Side-chain changes in a nanobody modelled against a fungal peptidylprolyl isomerase

The target is a fungal peptidylprolyl isomerase: MVNLTIEYLRHGDGVFFPKPGDAVKIHYTGKLQSGLVFDSSVERNDAFIMIIGRGRAIRGWEEAILQISLGSKVLLTVPPELAYGSRGFPPHIPPNATLLFEVELLELNGLGYTDPISTVGNGSHA

The starting nanobody, numbered sequentially along its chain, is: DVQLVESGGGLVNPGGSLRLSCAASGRSISTYTMGWFRQAPGKEREFVVAINPSGGTADAVSLEGRFTISRDNAKNTVYLQINSLRPEDTAVYYCASARRLRRIIVFDDDRFDYWGQGTLVTVSS

In silico complex, binder last:
């Protein structure tokens, strides 16, 4: 049995986490376990906004995105029970598919991620 | 511009079946993704099932395949077959249409453009 897992590719700010009802702006790439990309906002250059916690996304996303902070980039492993189940979503998703998503939380309620290290700079130098 | 009118709601016994219809007018729905949503009393509206122009379908996993969407493009109509009805299926059921779904993992961000008025399904407890 495969469980939903969240592996960090880059940690976010550790402060601003989505709550149910929040607007989140996301980039993602979805792959089958074979490596076949079935959907990507990155390839389309088309980050999008959704309201999290409203049951409009596959369950794995509804659960996972609430657990990551603004600016996080994660690899999600989503079992079929939290995605498209035994039916799949033809022609893209076969039955009983475990899905891999690279997900980046770009904005939370219009607040964008600013890397604190980048904005601090090193303006104090000798 | 698409107008959607649901019908077929009513009072049913647990374990029964019900078929809802969604008649569309104004434009052909053959190129639209069509979906069913529901809203139980005191709860937020939730996704039930959708069908894309290619015939692909998606349903909420928690509904265990009890909800089946179909379309009849010649009649410009979408159907929702509900089997093994339970008291928790009591809700207003809405038909909705989207001109384009750019994503298959989210049925909210494509912003279903047109919505019906809803039809009430009550499952006796």
């Amino acid at each position: 049995m495969v469980n939903l897992t969240i592996e960090y590719l880059r940690h976010g700010d550790g402060v601003f986490f989505p709550k149910p009802g929040d607007a989140v702006k996301i980039h993602y790439t979805g792959k089958l376990q074979s490596g076949l990309v079935f959907d990507s906002s990155v390839e389309r250059n088309d980050a999008f906004i959704m309201i999290i916690g409203r049951g409009r996304a596959i369950r794995g996303w509804e659960e996972a995105i609430l657990q990551i902070s603004l600016g996080s980039k994660v690899l999600l492993t989503v079992p079929p029970e939290l995605a498209y189940g035994s039916r799949g979503f033809p022609p893209h998703i076969p039955p009983n598919a475990t899905l891999l998503f690279e997900v980046e939380l770009l904005e939370l309620n219009g607040l964008g991620y600013t890397d604190p290290i980048s904005t601090v700079g090193n303006g104090s130098h000798a | 511009d698409v107008q959607l009118v649901e019908s077929g709601g009513g009072l049913v016994n647990p374990g029964g079946s019900l078929r809802l219809s969604c008649a569309a007018s104004g434009r052909s729905i053959s190129t639209y993704t069509m979906g069913w949503f529901r809203q139980a009393p005191g709860k937020e509206r939730e996704f039930v099932v959708a069908i894309n122009p290619s015939g692909g379908t998606a349903d909420a996993v928690s509904l265990e395949g009890r909800f089946t969407i179909s379309r009849d493009n010649a009649k410009n109509t979408v159907y929702l077959q509900i089997n093994s009805l339970r008291p928790e299926d009591t809700a207003v059921y809405y038909c909705a249409s989207a001109r384009r779904l750019r994503r298959i993992i989210v049925f909210d961000d494509d912003r279903f453009d047109y919505w019906g008025q809803g039809t009430l399904v009550t499952v006796s407890s």

All structures and effects on binding described here come from computation, not experiment.

Mutant 1, with glutamate in place of Arg102 and leucine in place of Ile105, both in CDR3, is computed to be unfavorable, and the starting design remains the baseline. Arg102 forms a salt bridge with target Asp46, which glutamate could repel. Ile105 nestles among target Tyr28, Ile58, Trp61, Tyr84 and Phe101, where leucine's different branching may fit less well. The mutant has no reliable pose, so either change could be responsible.

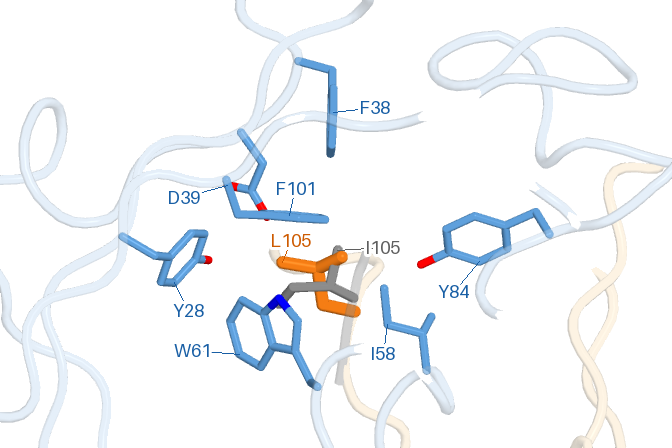
Leucine in place of Ile105 near target Tyr28, Ile58, Trp61 and Tyr84, with the old side chain gray, the new one orange and target residues blue. Dashes in these pictures mark polar contacts in a single prediction; the text follows the consensus of the predictions, so the two can differ.

With histidine in place of Thr57 in CDR2 and leucine in place of Phe107 in CDR3, the modelled interface of mutant 2 deteriorates sharply. Thr57 only grazes target Gly88 and Phe89, whereas Phe107 rests against Phe89 and shares a backbone hydrogen bond with target Arg56. Losing the aromatic pairing may matter, but the binding geometry is too uncertain to tell.

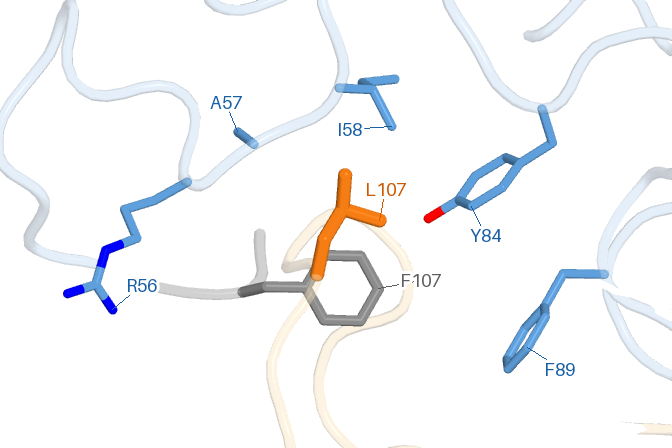
Leucine in place of Phe107, with target Arg56, Tyr84 and Phe89.

Mutant 3 has valine in place of Ile104 and is expected to reduce affinity. This CDR3 isoleucine lies against target Phe38, Phe89, His92 and Ile93, while its backbone hydrogen-bonds to target Asp39 and Tyr84. Valine is one carbon shorter and may underfill the site, although no dependable pose confirms this.

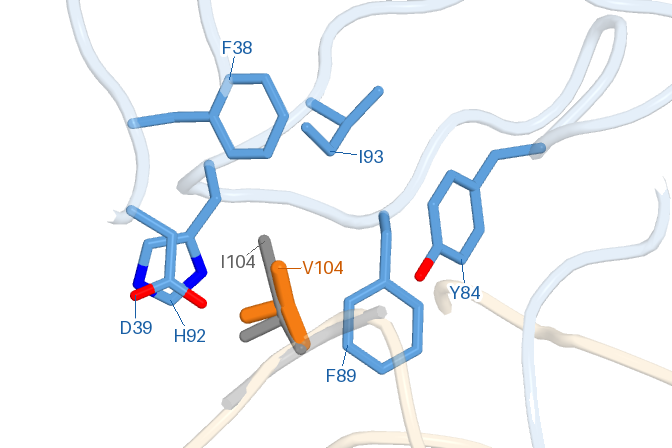
Valine in place of Ile104, with target Phe38, Phe89, His92 and Ile93.

Threonine in place of Gly56, in mutant 4, is predicted to be strongly deleterious. This CDR2 glycine merely brushes target Phe89 and Pro90, and the mutant cannot be placed with confidence. So slight a contact does not explain the loss; the loop may need glycine's small size or backbone freedom.

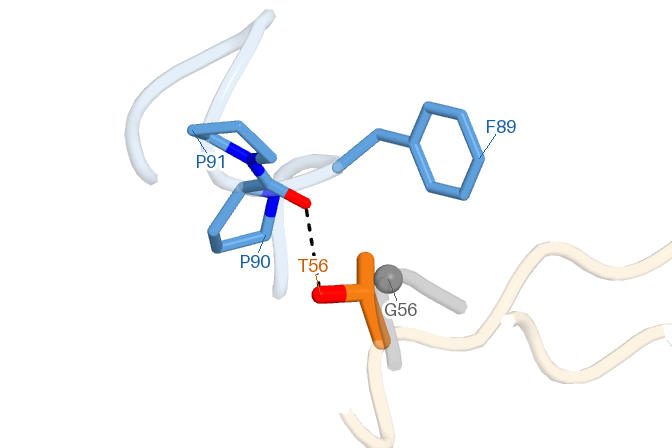
Threonine in place of Gly56, with target Phe89, Pro90 and Pro91.

Mutant 5 combines leucine in place of Ile105 with isoleucine in place of Asp108, and predicted affinity falls steeply. Beyond reshaping the side chain beside target Trp61, it removes the charge that pairs this stretch of CDR3 with target Arg56. Both could contribute, and the new contacts are unresolved.

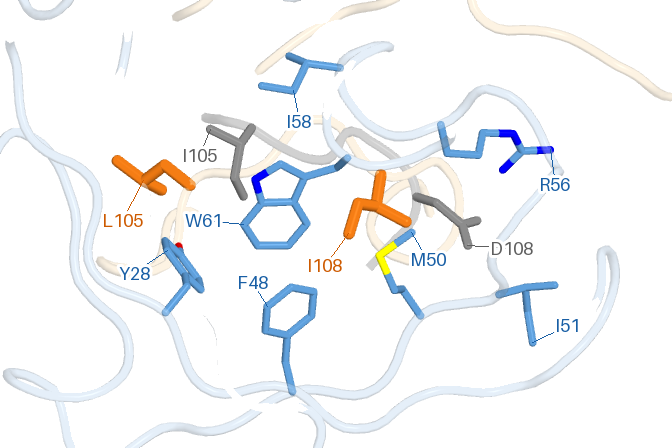
Leucine in place of Ile105 and isoleucine in place of Asp108, laid onto the earlier pose, with target Tyr28, Arg56 and Trp61.

Glycine in place of Asp59 and tyrosine in place of Asp108 make mutant 6, which is computed to be unfavorable. Asp59, in CDR2, pairs with target Arg87, as Asp108 does with target Arg56. Neither replacement can form a salt bridge, which may be why no convincing pose emerges.

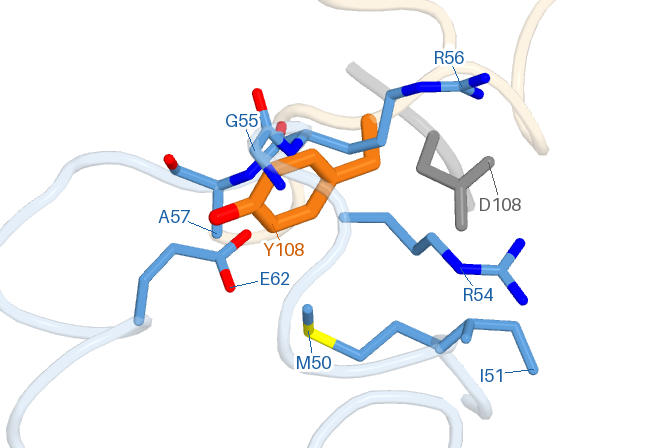
Tyrosine in place of Asp108, laid onto the earlier pose, with target Met50, Arg54 and Arg56.

Mutant 7, with tryptophan in place of both Arg103 and Asp108, is expected to reduce affinity greatly. Arg103, in CDR3, lies along target Tyr28 and Phe48 and makes a salt bridge and a hydrogen bond with target Asp46. Two charged partners thus give way to bulky rings that may be hard to accommodate, though their placement is uncertain.

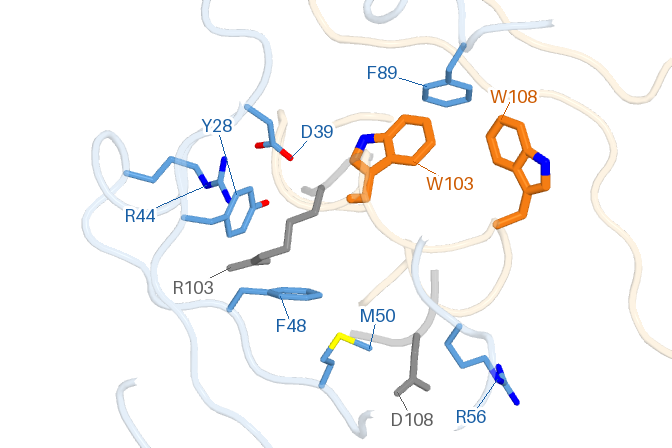
Tryptophan in place of Arg103 and Asp108, with target Tyr28, Phe48 and Arg56.

In mutant 8, valine in place of Arg102 is predicted to be neutral, and the baseline stands. Arginine pairs with target Asp46 and hydrogen-bonds through its backbone to target Arg44, but also brings its positive charge close to that arginine. Valine simply leans against Arg44. Relief of repulsion and the new packing plausibly offset the lost bonds.

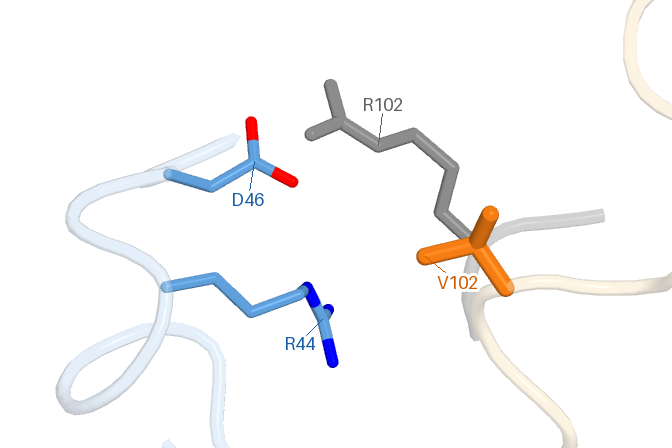
Valine in place of Arg102, with target Arg44 and Asp46.

For mutant 9, which has alanine in place of Asn52 and tryptophan in place of Ile105, the modelled interface deteriorates severely. Asn52, in CDR2, has only marginal contact with target Phe89 and Pro90. Tryptophan may be too large for the aromatic pocket around Ile105, but without a trustworthy pose the two effects cannot be separated.

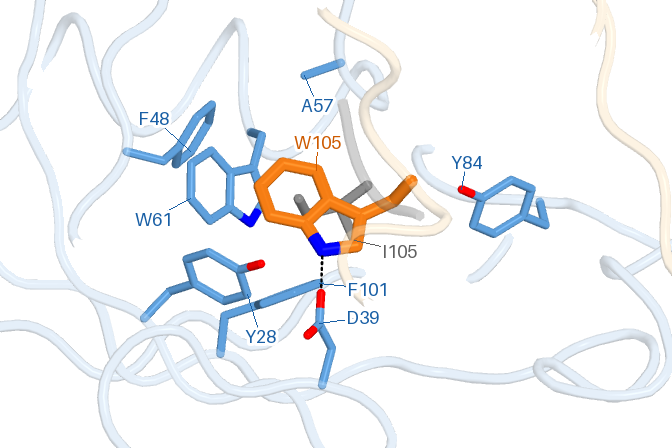
Tryptophan in place of Ile105, with target Tyr28, Trp61, Tyr84 and Phe101.

With histidine in place of Ile104, in mutant 10, predicted affinity falls. The mutant's position on the target is poorly defined, but a flat, polar ring is probably a poor substitute beside target Phe38, Phe89 and Ile93. Together with the valine result, this suggests that both size and hydrophobicity matter here.

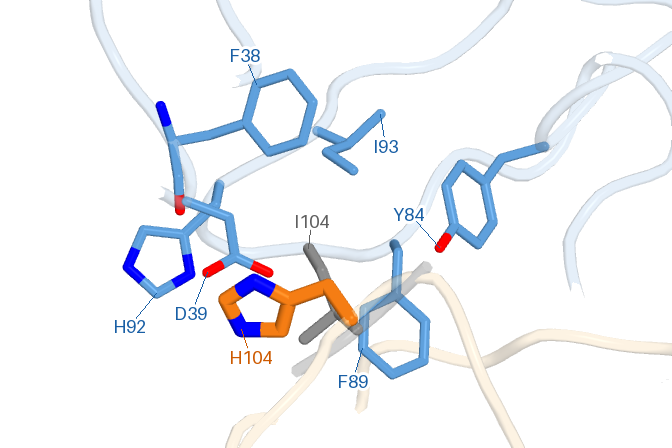
Histidine in place of Ile104, with target Phe38, Phe89, His92 and Ile93.

Mutant 11 carries threonine in place of Asp59 and tyrosine in place of Asp108, and is computed to be highly unfavorable. As in mutant 6, the partners of target Arg87 and Arg56 lose their charges and no clear pose is found. The contacts do not explain why threonine fares worse than glycine.

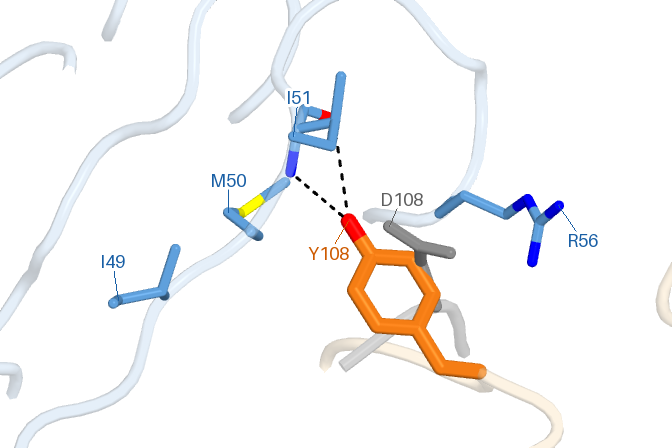
Tyrosine in place of Asp108, with target Ile49, Met50 and Arg56.

Histidine in place of Arg102 with leucine in place of Ile105, mutant 12, is predicted to be deleterious. Histidine is unlikely to keep the salt bridge to target Asp46, but valine gave that up at no apparent cost. Suspicion therefore leans toward leucine in the pocket by target Trp61, though it is not tested alone and the geometry is unsettled.

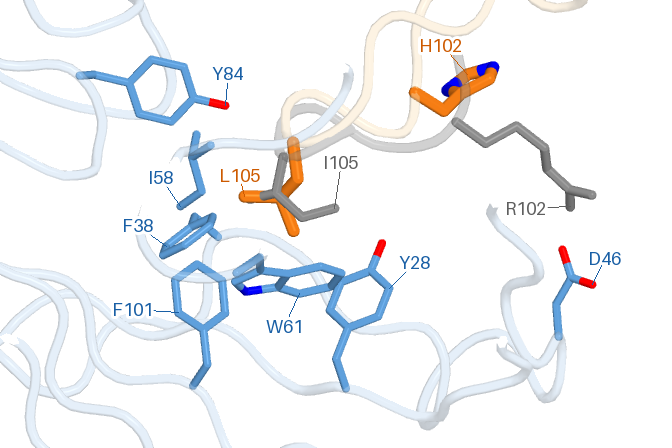
Leucine in place of Ile105 and histidine in place of Arg102, with target Tyr28, Asp46 and Trp61.

Mutant 13 has aspartate in place of Arg102 and lysine in place of Ile104, and predicted affinity falls a long way. In the baseline arrangement, these would put a negative charge near target Asp46 and a positive one against the hydrophobic target Phe38 and Ile93. Either could be costly; the mutant's own arrangement is uncertain.

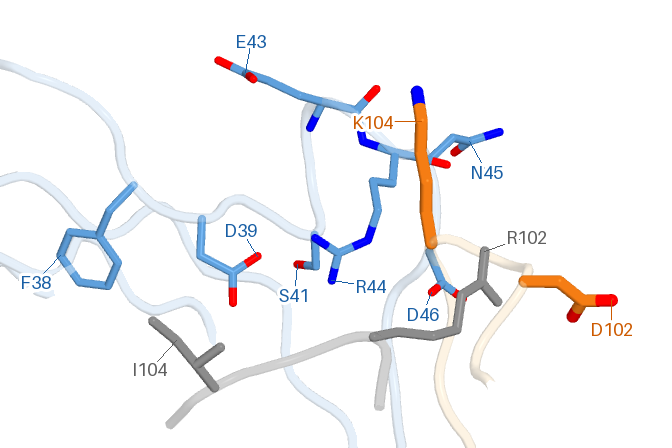
Lysine in place of Ile104 and aspartate in place of Arg102, laid onto the earlier pose, with target Phe38, Arg44 and Asp46.

In mutant 14, isoleucine in place of Ala58 and leucine in place of Asp109 are together expected to reduce affinity. Ala58, in CDR2, touches target Tyr84 and Phe89, while Asp109, in CDR3, has no persistent partner. A branched side chain may sit awkwardly against those rings, or the lost charge may matter indirectly; there is no firm pose to decide.

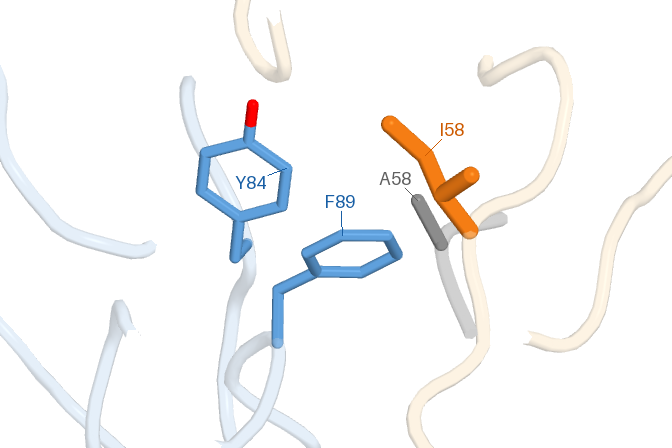
Isoleucine in place of Ala58, with target Tyr84 and Phe89.

Mutant 15, with proline in place of Ile105 and glutamine in place of Arg111, is predicted to be beneficial and becomes the baseline. Proline keeps the contacts with target Tyr28, Ile58, Trp61 and Phe101 and the backbone hydrogen bond to Ile58, but loses both packing and hydrogen bonding with target Tyr84. Binder Ile104 gains contact with target Asp39 and loses it with Phe89, and binder Arg102 and Arg103 no longer crowd target Arg44. Proline may stiffen CDR3 in a suitable shape, fitting for an enzyme that acts on prolyl bonds. Position 111, also in CDR3, makes no lasting contact before or after, but an indirect contribution remains possible.

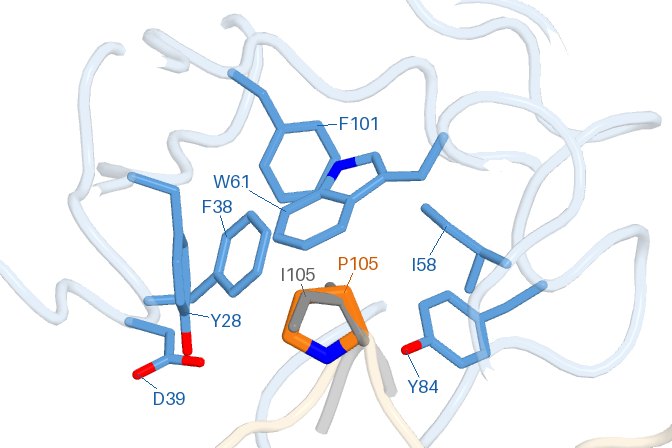
Proline in place of Ile105, with target Tyr28, Ile58, Trp61 and Phe101.

Mutant 16 adds phenylalanine in place of Ala58, and the modelled interface improves, so this change is also carried forward. The ring keeps alanine's contacts with target Tyr84 and Phe89 and reaches target Ile58 as well, although binder Leu101 parts from Phe89. A flat aromatic group probably covers this hydrophobic patch more fully, in a way that the isoleucine of mutant 14 may not.

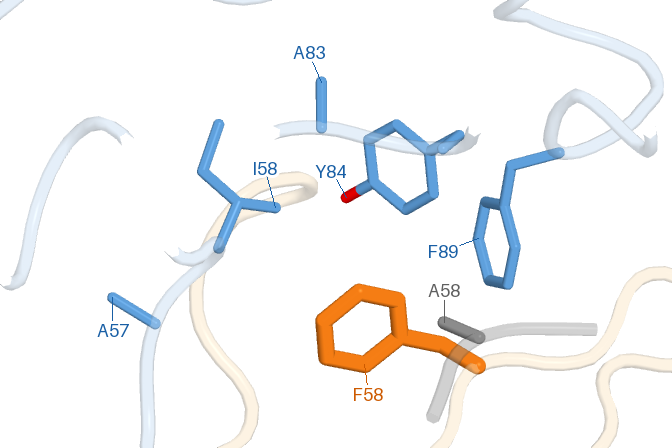
Phenylalanine in place of Ala58, with target Ile58, Tyr84 and Phe89.

Isoleucine in place of Thr57 with valine in place of Ala98, mutant 17, is expected to enhance affinity, and both changes join the baseline. Thr57, which by now hydrogen-bonds to target Arg87, gives way to a side chain that packs against that arginine. Position 98, in CDR3, has no steady contact in either form, and binder Arg103 loses touch with target Tyr28. The gain could reflect nonpolar contact with Arg87, better support of the loop, or both.

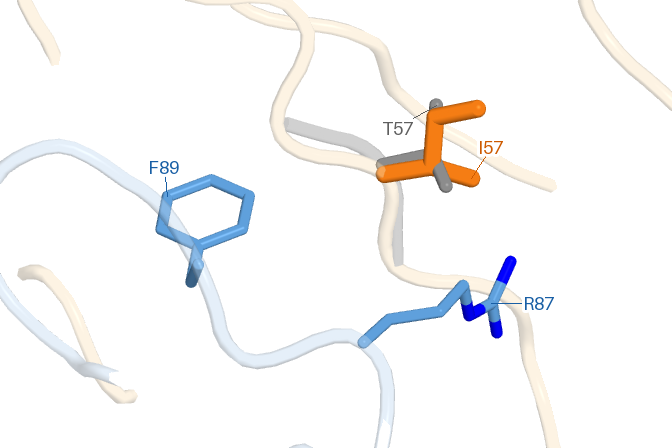
Isoleucine in place of Thr57, with target Arg87 and Phe89.

Mutant 18 has leucine in place of Pro105 and isoleucine in place of Val106, and is computed to be unfavorable, leaving the baseline unchanged. Leucine restores the backbone hydrogen bond to target Tyr84 but loses target Phe101. Isoleucine retains contact with target Phe48, Met50 and Arg56 but exchanges Trp61 for Ala57. Binder Ile104 regains target Phe89 and Ile93. Poorer seating in the aromatic pocket, or loss of proline's rigidity, may outweigh these gains.

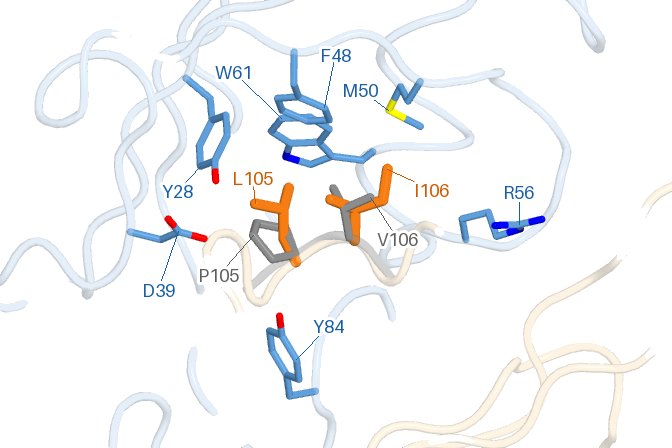
Leucine in place of Pro105 and isoleucine in place of Val106, with target Tyr28, Phe48, Trp61 and Tyr84.

The best design is mutant 17, which carries Ile57, Phe58, Val98, Pro105 and Gln111. Its interface is confidently modelled, and its predicted binding is far better than that of the starting design.

Its sequence is: DVQLVESGGGLVNPGGSLRLSCAASGRSISTYTMGWFRQAPGKEREFVVAINPSGGIFDAVSLEGRFTISRDNAKNTVYLQINSLRPEDTAVYYCASVRRLRRIPVFDDDQFDYWGQGTLVTVSS

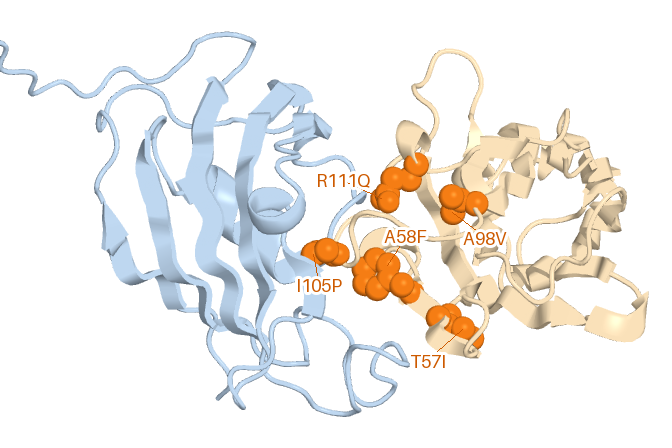
The final complex, with the target pale blue, the binder pale orange and the changed side chains as orange spheres.

The predictions favor a binder that fills the target's aromatic pocket with a closely fitted, hydrophobic CDR3 segment. This means isoleucine at 104 against target Phe38 and His92, proline at 105 among target Tyr28, Trp61 and Phe101, valine at 106 by target Phe48, and phenylalanine at 107 against target Phe89. Backbone hydrogen bonds to target Asp39, Arg56, Ile58 and Tyr84 secure the segment. Of these side chains, only Ile104 is tested in isolation.

In CDR2, the predictions favor an aromatic ring at 58, glycine at 56 and, less certainly, isoleucine at 57. Acidic partners for the target's arginines appear worth keeping: in the final model, binder Asp59 pairs with Arg87, framework Glu44 with Arg54, and Asp109, taking over from Asp108, with Arg56. Position 102 accepts arginine or valine. The predictions argue against a smaller or polar residue at 104 and threonine at 56, and, from combined changes only, against leucine or tryptophan at 105 and removal of the acidic side chains.